Client: My target is phosphoglycerate mutase from Leifsonia: MTSSPTRFLLVRHGETDWNRQGRVQGHTDIPLNDLGRAQALAAADVLSSAEPTRIIASPLGRAAETAAIITEAIGGPAVETEADFIEMQYGEAEGAVWQDIRHLYSDGVVPGAEARPAVLERSTAALRRLAAESTGTVIVASHGGVINGLTRHTTSPDEFPGSADNGSITEFAVSGSDIRFVGRTRIDAAVNVEA

The starting binder is a nanobody: QVQLVESGGGLVQAGGSLTLSCVASGRTSGTVVTGWFRQAPGKEREFVAAIGWTRGVTNYADSVKGRFTISRDDAKNTVYLQMNSLKPEETAVYYCAAFVLLRSGGNNEIKIYWGQGTQVTVSS

Here is the predicted structure of the unmutated complex.
Amino acid sequence: MTSSPTRFLLVRHGETDWNRQGRVQGHTDIPLNDLGRAQALAAADVLSSAEPTRIIASPLGRAAETAAIITEAIGGPAVETEADFIEMQYGEAEGAVWQDIRHLYSDGVVPGAEARPAVLERSTAALRRLAAESTGTVIVASHGGVINGLTRHTTSPDEFPGSADNGSITEFAVSGSDIRFVGRTRIDAAVNVEA
Amino acid sequence: QVQLVESGGGLVQAGGSLTLSCVASGRTSGTVVTGWFRQAPGKEREFVAAIGWTRGVTNYADSVKGRFTISRDDAKNTVYLQMNSLKPEETAVYYCAAFVLLRSGGNNEIKIYWGQGTQVTVSS
């Protein structure tokens, strides 16, 4: 029997140019674009009252920079790195515009890609381990594949709130092996302006 | 609803300076970030600078660091962009944007509100 649940606030890293272009990133290390840094600052302001005991990031630069912006803005703890929150590897799909190639993978298999159950297994294990090691609130900068997998796992299909936007914050409560979806703060996508 | 009105645009020679203002009115509670974006003809809107509400932390596009300064006057609900050493390629319509946290029955959204824009023209 553990104490009160550990609160996890998972931030999807800010926008990259490949997000804007609809290109699959996976482990390809594309940096935040300028809007992505503004999104991270907006997330930081929402998180300013969270008083996190830890701030953790995926090792990919876009997530690490998102966490760095957040902790600087809120005066938070030093950013730690956790490999288990790294994005899904997308194999041969990395670099391609997803809308152009998605029909080639209707069975859900992309050569060289990490299996979705493996992503879920490592991310749930990381949450449980960190909950046992931490108190209060933990902020995690991670990726769409990780966050969406966790969210689908912890909601029914009817309750699934949709894919996490860049800069969005998804909250989970973790106690022992129990991981519960609590809620989400969404963020508008940038709006392109006609020339 | 928050309403944003930009001013201070105009014609300036390369190397010159301008100060843009963005006055916020209406329902301004919940603002988490106010910033500036710009759009040159035939190009997509790009981020310029932002300032956070809580601690006033600033963030700048790499292309403007050291030349532009964003600041805030809370008493006037106004955000400023001081633009120094302006370059002809910085000719654009400059838009103020407010990132506003809206809370609704356990669902939250950061909504982005835009001003109408102010033209900055930098002559060579």

How does it sit?

Consultant: All structures and binding effects here come from computation, with nothing measured. Numbering is sequential along each chain, not by an antibody scheme. The nanobody's CDR1, CDR2 and framework cover a helical face that includes target Ala38, Leu41, Ala42 and Asp45. In CDR3, Asn108 and Ile110 form backbone hydrogen bonds along a target strand and the following loop, at Arg186 and Asp188. This design is our initial template.

Client: What happens with glycine 52 to lysine, in CDR2?

Consultant: The candidate is predicted to bind far more weakly. Gly52 only grazes target Leu41 and Asp45, and with lysine no reliable binding arrangement emerges. A long, charged side chain probably lacks room there.

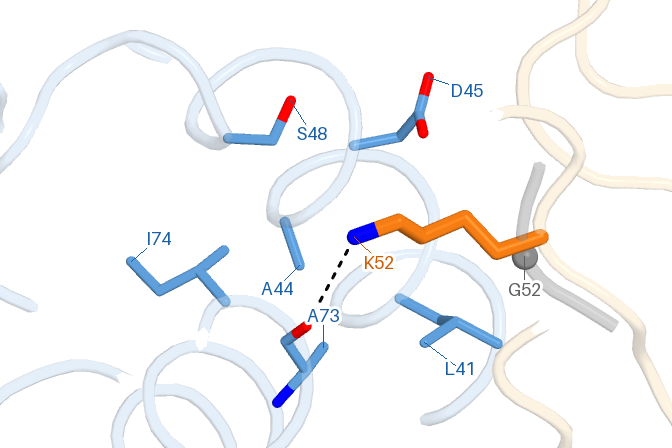
Glycine 52 to lysine near target Leu41 and Asp45, with the old side chain gray, the new one orange and target residues blue. Each close-up shows one of several predicted models, with close polar atoms joined by dashes; a bond that most other predictions lack is treated as absent in the text.

Client: And tryptophan 53 to arginine, next door?

Consultant: That is expected to hurt. Both residues hydrogen-bond to target Asp45 through their backbone, so the contacts don't explain the loss, and the positive charge gains no salt bridge.

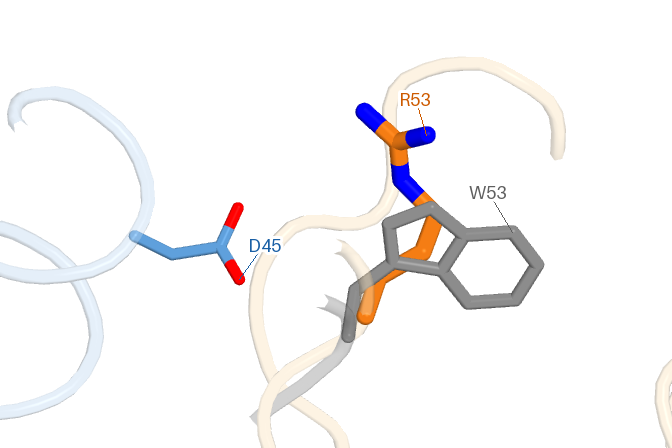
Tryptophan 53 to arginine beside target Asp45.

Client: In CDR3, what about glutamate 109 to proline?

Consultant: It is predicted to weaken binding greatly. Glu109 sits near the like charge of target Asp188, while proline just brushes target Arg186. Removing repulsion sounds attractive, but proline restricts the backbone and may distort the stretch that pairs with the target strand.

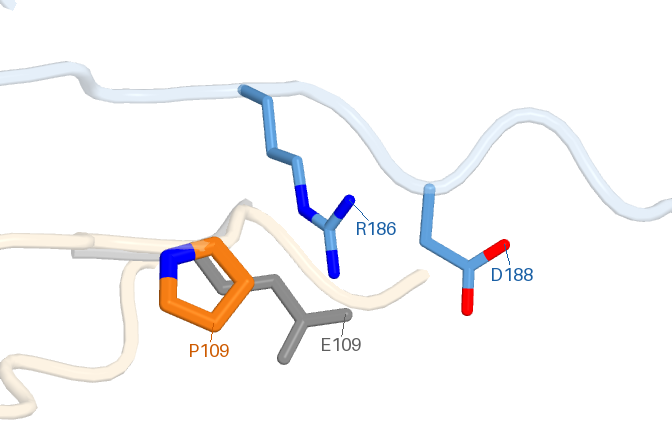
Glutamate 109 to proline near target Arg186 and Asp188.

Client: How does isoleucine 112 to lysine fare?

Consultant: It is predicted to bind much worse. Ile112 rests against target Asp188 and makes a backbone hydrogen bond to it. Lysine loses both and lies against target Val191 instead, a nonpolar neighbor that probably offers its charge little.

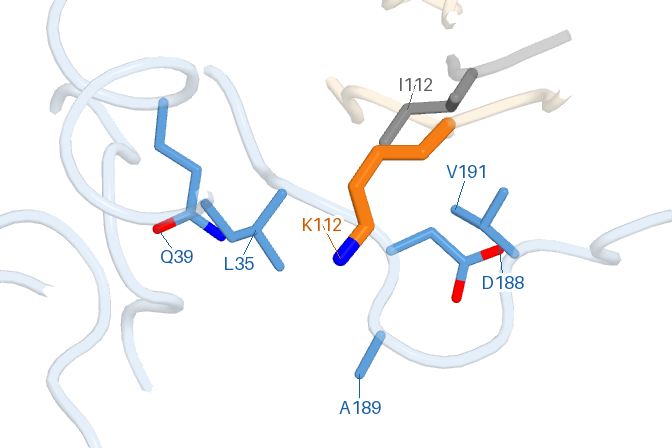
Isoleucine 112 to lysine near target Asp188 and Val191.

Client: What does valine 32 to arginine do in CDR1?

Consultant: The prediction is weaker binding. Val32 sits against target Ala42 and Asp45. Arginine gains a salt bridge and hydrogen bond with Asp45 but leaves Ala42, and binder Val57 and Ala61 lose their packing on target Leu41 and Asp34. The new bonds apparently don't repay the disturbed fit.

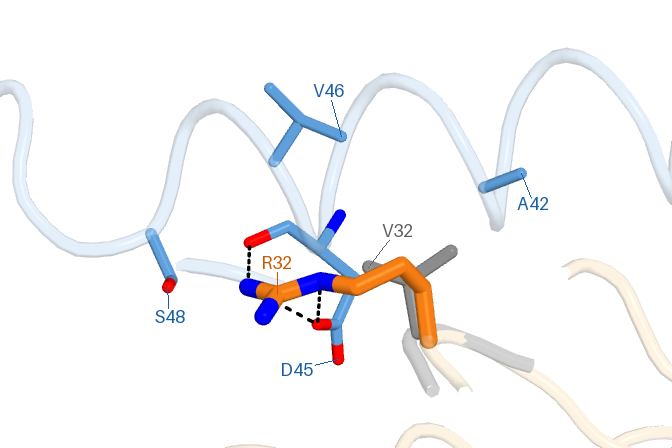
Valine 32 to arginine among target Ala42, Asp45 and Val46.

Client: Suppose we take phenylalanine 99 to leucine, in CDR3?

Consultant: That is expected to hurt badly. The ring nestles against target Ile187, whereas leucine merely skims target Ala42, and binder Arg45 loses target Val193. Leucine is hydrophobic too, but seems too short to bridge the gap.

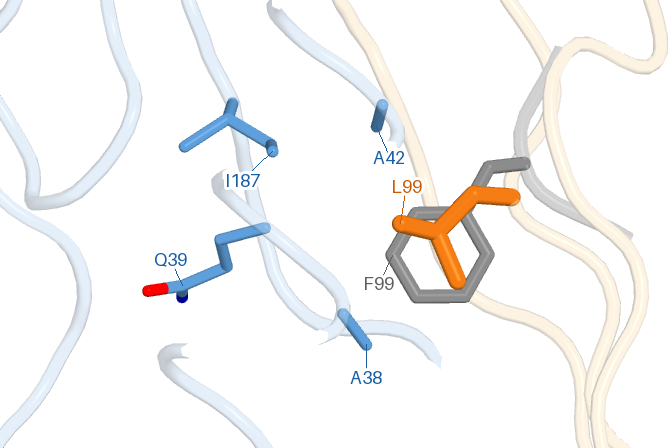
Phenylalanine 99 to leucine near target Ala42 and Ile187.

Client: What about threonine 54 to serine with isoleucine 110 to leucine?

Consultant: Together they are predicted to weaken binding sharply. Ser54 keeps the hydrogen bonds to target Asp45 and trades packing for a hydrogen bond at target Ser48. Leu110 retains the backbone pairing and target Ile187 but loses Val46 and Thr185, and the nanobody shifts. Isoleucine's shape may matter, though neither substitution is isolated.

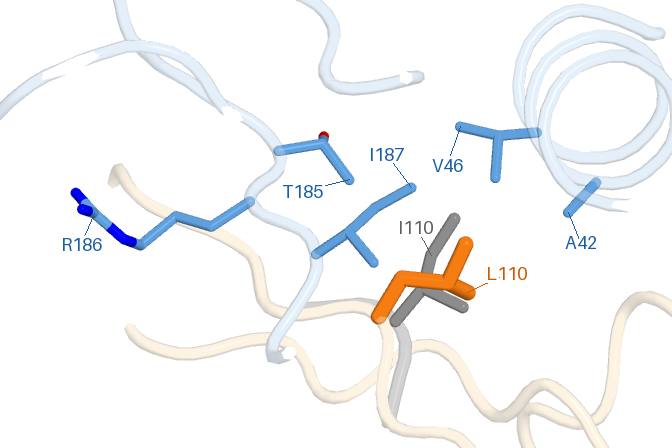
Isoleucine 110 to leucine among target Val46, Thr185 and Ile187.

Client: And valine 32 to isoleucine with arginine 55 to serine?

Consultant: This candidate is predicted to bind worse. Ile32 touches target Ala42 and Asp45 just as valine does. In CDR2, Ser55 meets target Ala73 where arginine reaches Ile74, and binder Thr54 loses its packing on target Ser48. The shorter reach may cost something, but either substitution could be responsible.

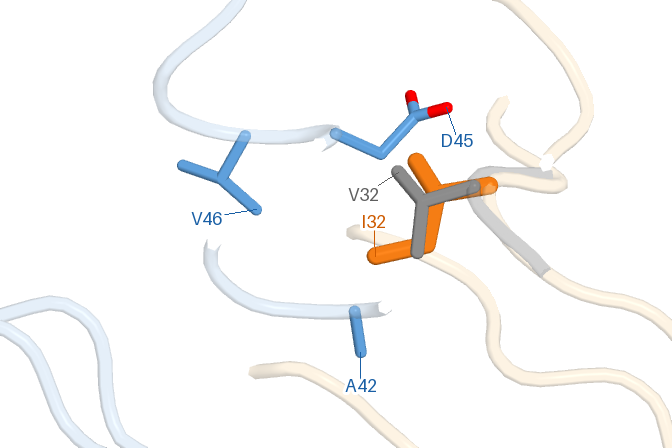
Valine 32 to isoleucine beside target Ala42 and Asp45.

Client: How about phenylalanine 99 to valine with asparagine 108 to methionine?

Consultant: Far weaker binding is predicted, with no dependable placement on the target. The pair removes the ring that meets target Ile187 and the amide that hydrogen-bonds to target Thr185. Both losses plausibly matter.

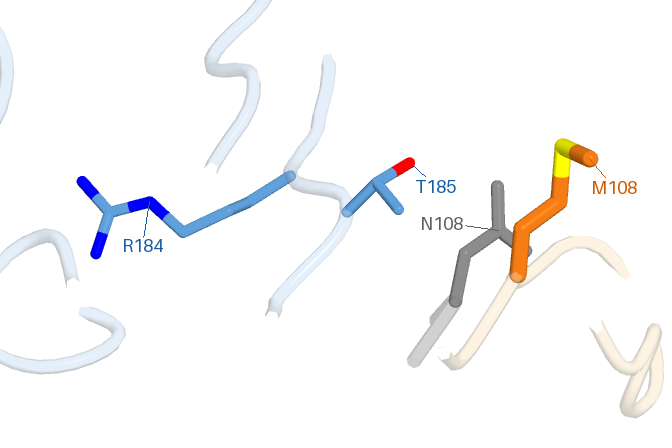
Asparagine 108 to methionine near target Arg184 and Thr185, with the candidate laid onto the template's pose.

Client: And isoleucine 51 to leucine with phenylalanine 99 to isoleucine?

Consultant: These are expected to hurt severely, and the placement is again uncertain. Ile51 hardly meets target Leu41, while Phe99 lies against target Ile187. Losing the ring fits the other results at 99, though Leu51 may contribute.

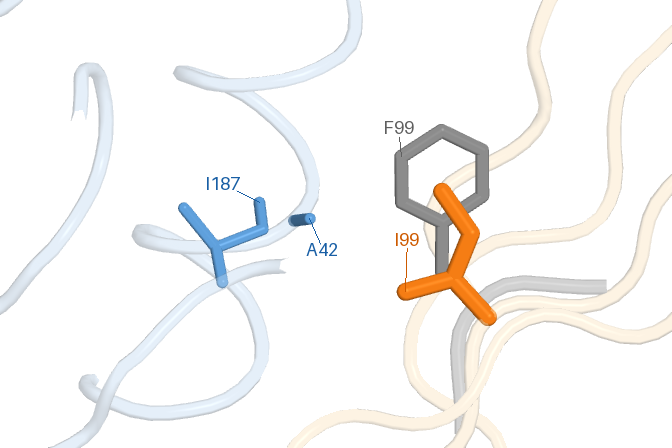
Phenylalanine 99 to isoleucine near target Ala42 and Ile187, with the candidate laid onto the template's pose.

Client: What comes of glycine 106 to arginine, in CDR3?

Consultant: It is predicted to bind more tightly. Glycine has no steady target contact. Arginine hydrogen-bonds to the backbone of target Val182, and its own backbone pairs with target Arg184. That likely extends CDR3's hold along the strand, whose exposed backbone suits a long hydrogen-bond donor. This candidate becomes the template.

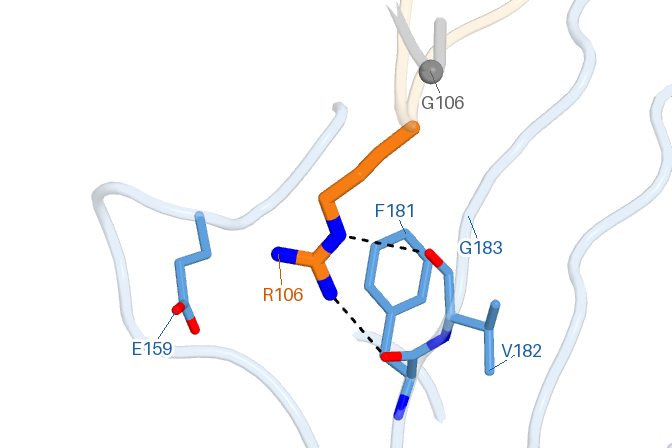
Glycine 106 to arginine near target Glu159, Phe181 and Val182.

Client: On that template, what about leucine 101 to methionine with lysine 111 to serine?

Consultant: The pair is predicted to weaken binding. Met101 settles against target Val46, which leucine scarcely reaches, but binder Ile110 loses that residue and target Ala42. Ser111 also gives up lysine's salt bridge to target Asp188. Methionine may be displacing a useful neighbor, though the effects can't be separated.

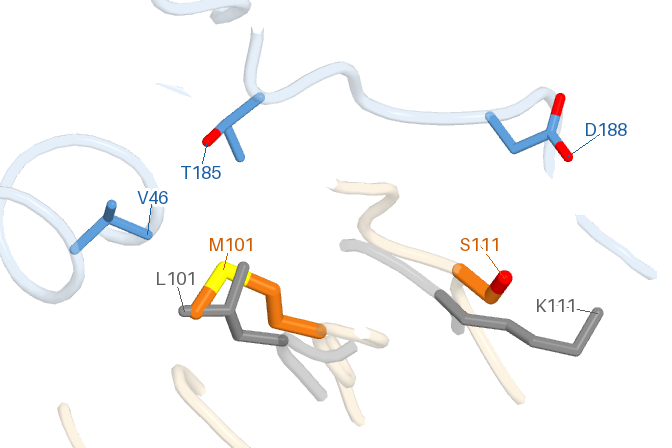
Leucine 101 to methionine and lysine 111 to serine near target Val46, Thr185 and Asp188.

Client: And glycine 52 to valine with asparagine 107 to alanine?

Consultant: That combination is expected to hurt. Val52 presses on target Leu41 and Asp45, but binder Trp53 loses its backbone hydrogen bond to Asp45 and binder Val57 leaves Leu41. Position 107 makes only faint contact either way. Bulk at 52 may pry CDR2 away, consistent with the lysine result, but valine isn't tested alone.

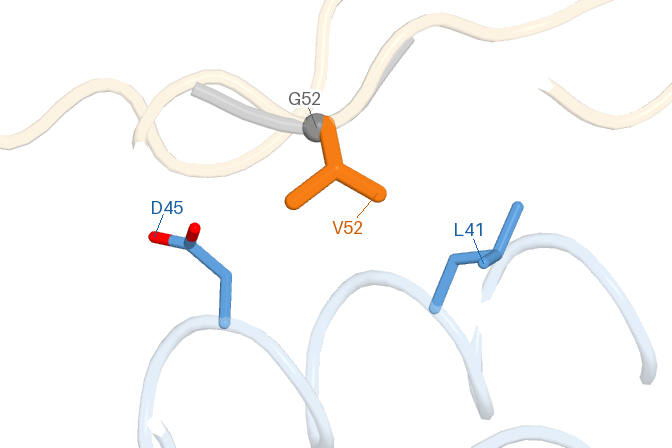
Glycine 52 to valine beside target Leu41 and Asp45.

Client: What about isoleucine 110 to phenylalanine with lysine 111 to serine?

Consultant: This candidate is predicted to bind far worse. Phe110 still touches target Ala42 and Ile187 but loses Val46, Thr185 and the backbone pairing with Arg186 and Asp188. Ser111 drops the Asp188 salt bridge. The nanobody moves, breaking framework contacts with target Arg20, Leu35 and Ala38. The ring may be too bulky, though serine could share the blame.

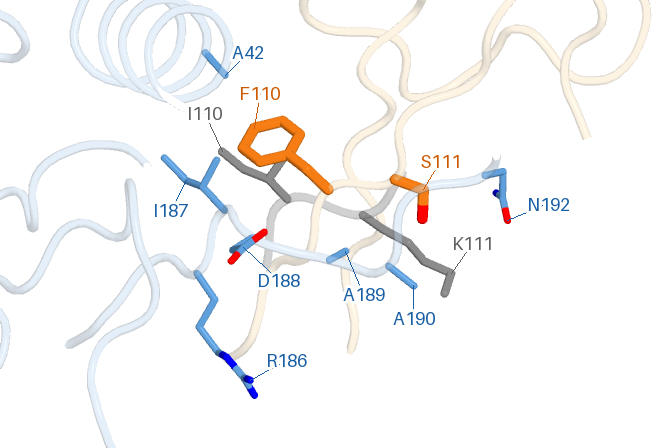
Isoleucine 110 to phenylalanine and lysine 111 to serine near target Arg186, Ile187 and Asp188.

Client: How does isoleucine 112 to leucine compare?

Consultant: Predicted binding is about the same, so the template stays. Here Ile112 leans on target Val191, while leucine lightly touches target Asp188. The position seems to tolerate a similar nonpolar side chain better than lysine's charge.

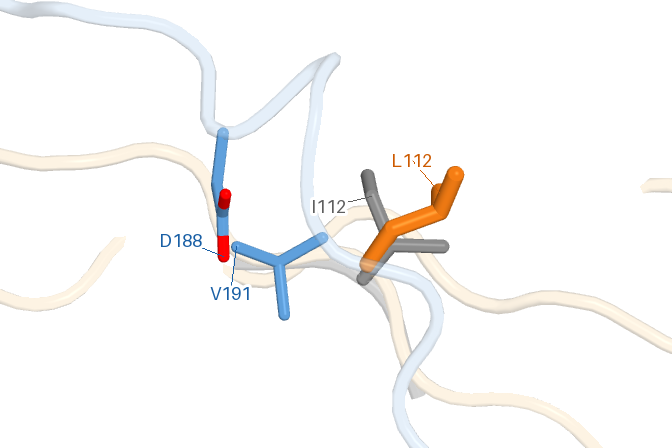
Isoleucine 112 to leucine near target Asp188 and Val191.

Client: And valine 33 to methionine with valine 57 to alanine?

Consultant: They are predicted to strengthen binding. In CDR1, Met33 keeps target Leu41 and Ala42 and also reaches Ala38. Ala57 leaves Leu41 but stays on target Ala73. Binder Asp62 gains a backbone hydrogen bond to target Asp34, while binder Val32 loses Ala42 and Lys111 loses its salt bridge. Flexible methionine may cover the nonpolar helix face better, but the gain belongs to the pair, and both enter the template.

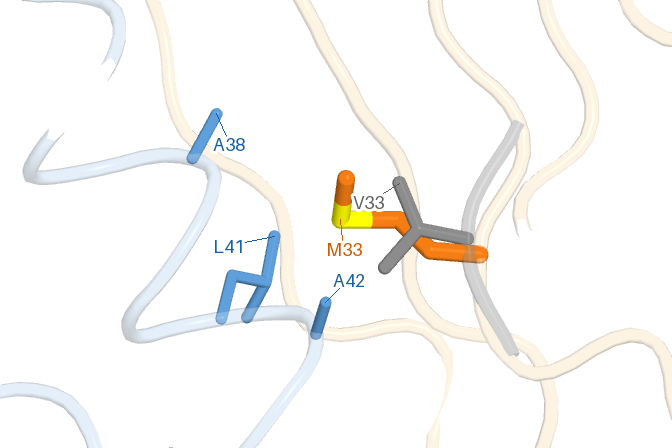
Valine 33 to methionine against target Ala38, Leu41 and Ala42.

Client: What does asparagine 108 to tyrosine do?

Consultant: It is expected to hurt greatly. Tyrosine keeps the backbone pairing with target Arg184 and Arg186 but loses the hydrogen bond to Thr185. Binder Arg106 also lets go of target Phe181 and Arg184. A small polar side chain seems to suit this spot, and a large ring may unsettle the loop.

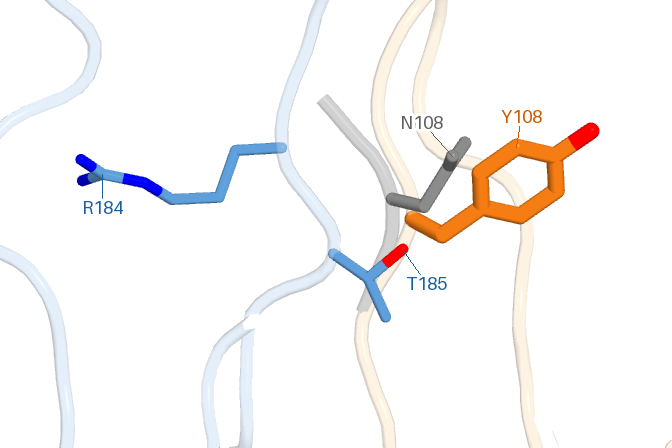
Asparagine 108 to tyrosine beside target Arg184 and Thr185.

Client: Which design comes out best overall?

Consultant: The template carrying glycine 106 to arginine, valine 33 to methionine and valine 57 to alanine. It is predicted to bind far better than the start, with a confidently modelled interface in which binder Arg106 also forms a salt bridge with target Glu159.

Its sequence is: QVQLVESGGGLVQAGGSLTLSCVASGRTSGTVMTGWFRQAPGKEREFVAAIGWTRGATNYADSVKGRFTISRDDAKNTVYLQMNSLKPEETAVYYCAAFVLLRSGRNNEIKIYWGQGTQVTVSS

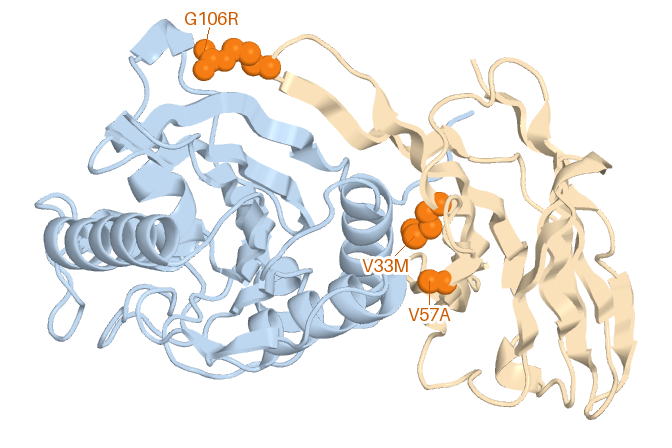
The final complex, with the target pale blue, the binder pale orange and side chains that differ from the start as orange spheres.

Client: So what does this target want from a binder?

Consultant: The predictions favor a CDR3 paired backbone to backbone with the target from Arg184 to Asp188. That stretch does best with a long donor, arginine, at binder position 106, a small polar asparagine at 108 for target Thr185, and isoleucine at 110 between target Val46 and Ile187. Position 99 favors its aromatic ring against Ile187, and 112 accepts isoleucine or leucine.

On the target's helical face, the predictions favor methionine at binder position 33 together with alanine at 57, compact valine at 32, glycine at 52, and Trp53 and Thr54 hydrogen-bonding to target Asp45.

They argue against bulk at binder positions 52, 108 and 110, smaller aliphatic residues at 99, proline at 109, and positive charges at 32, 53 or 112. Even a new salt bridge can accompany weaker predicted binding when the surrounding fit is disturbed.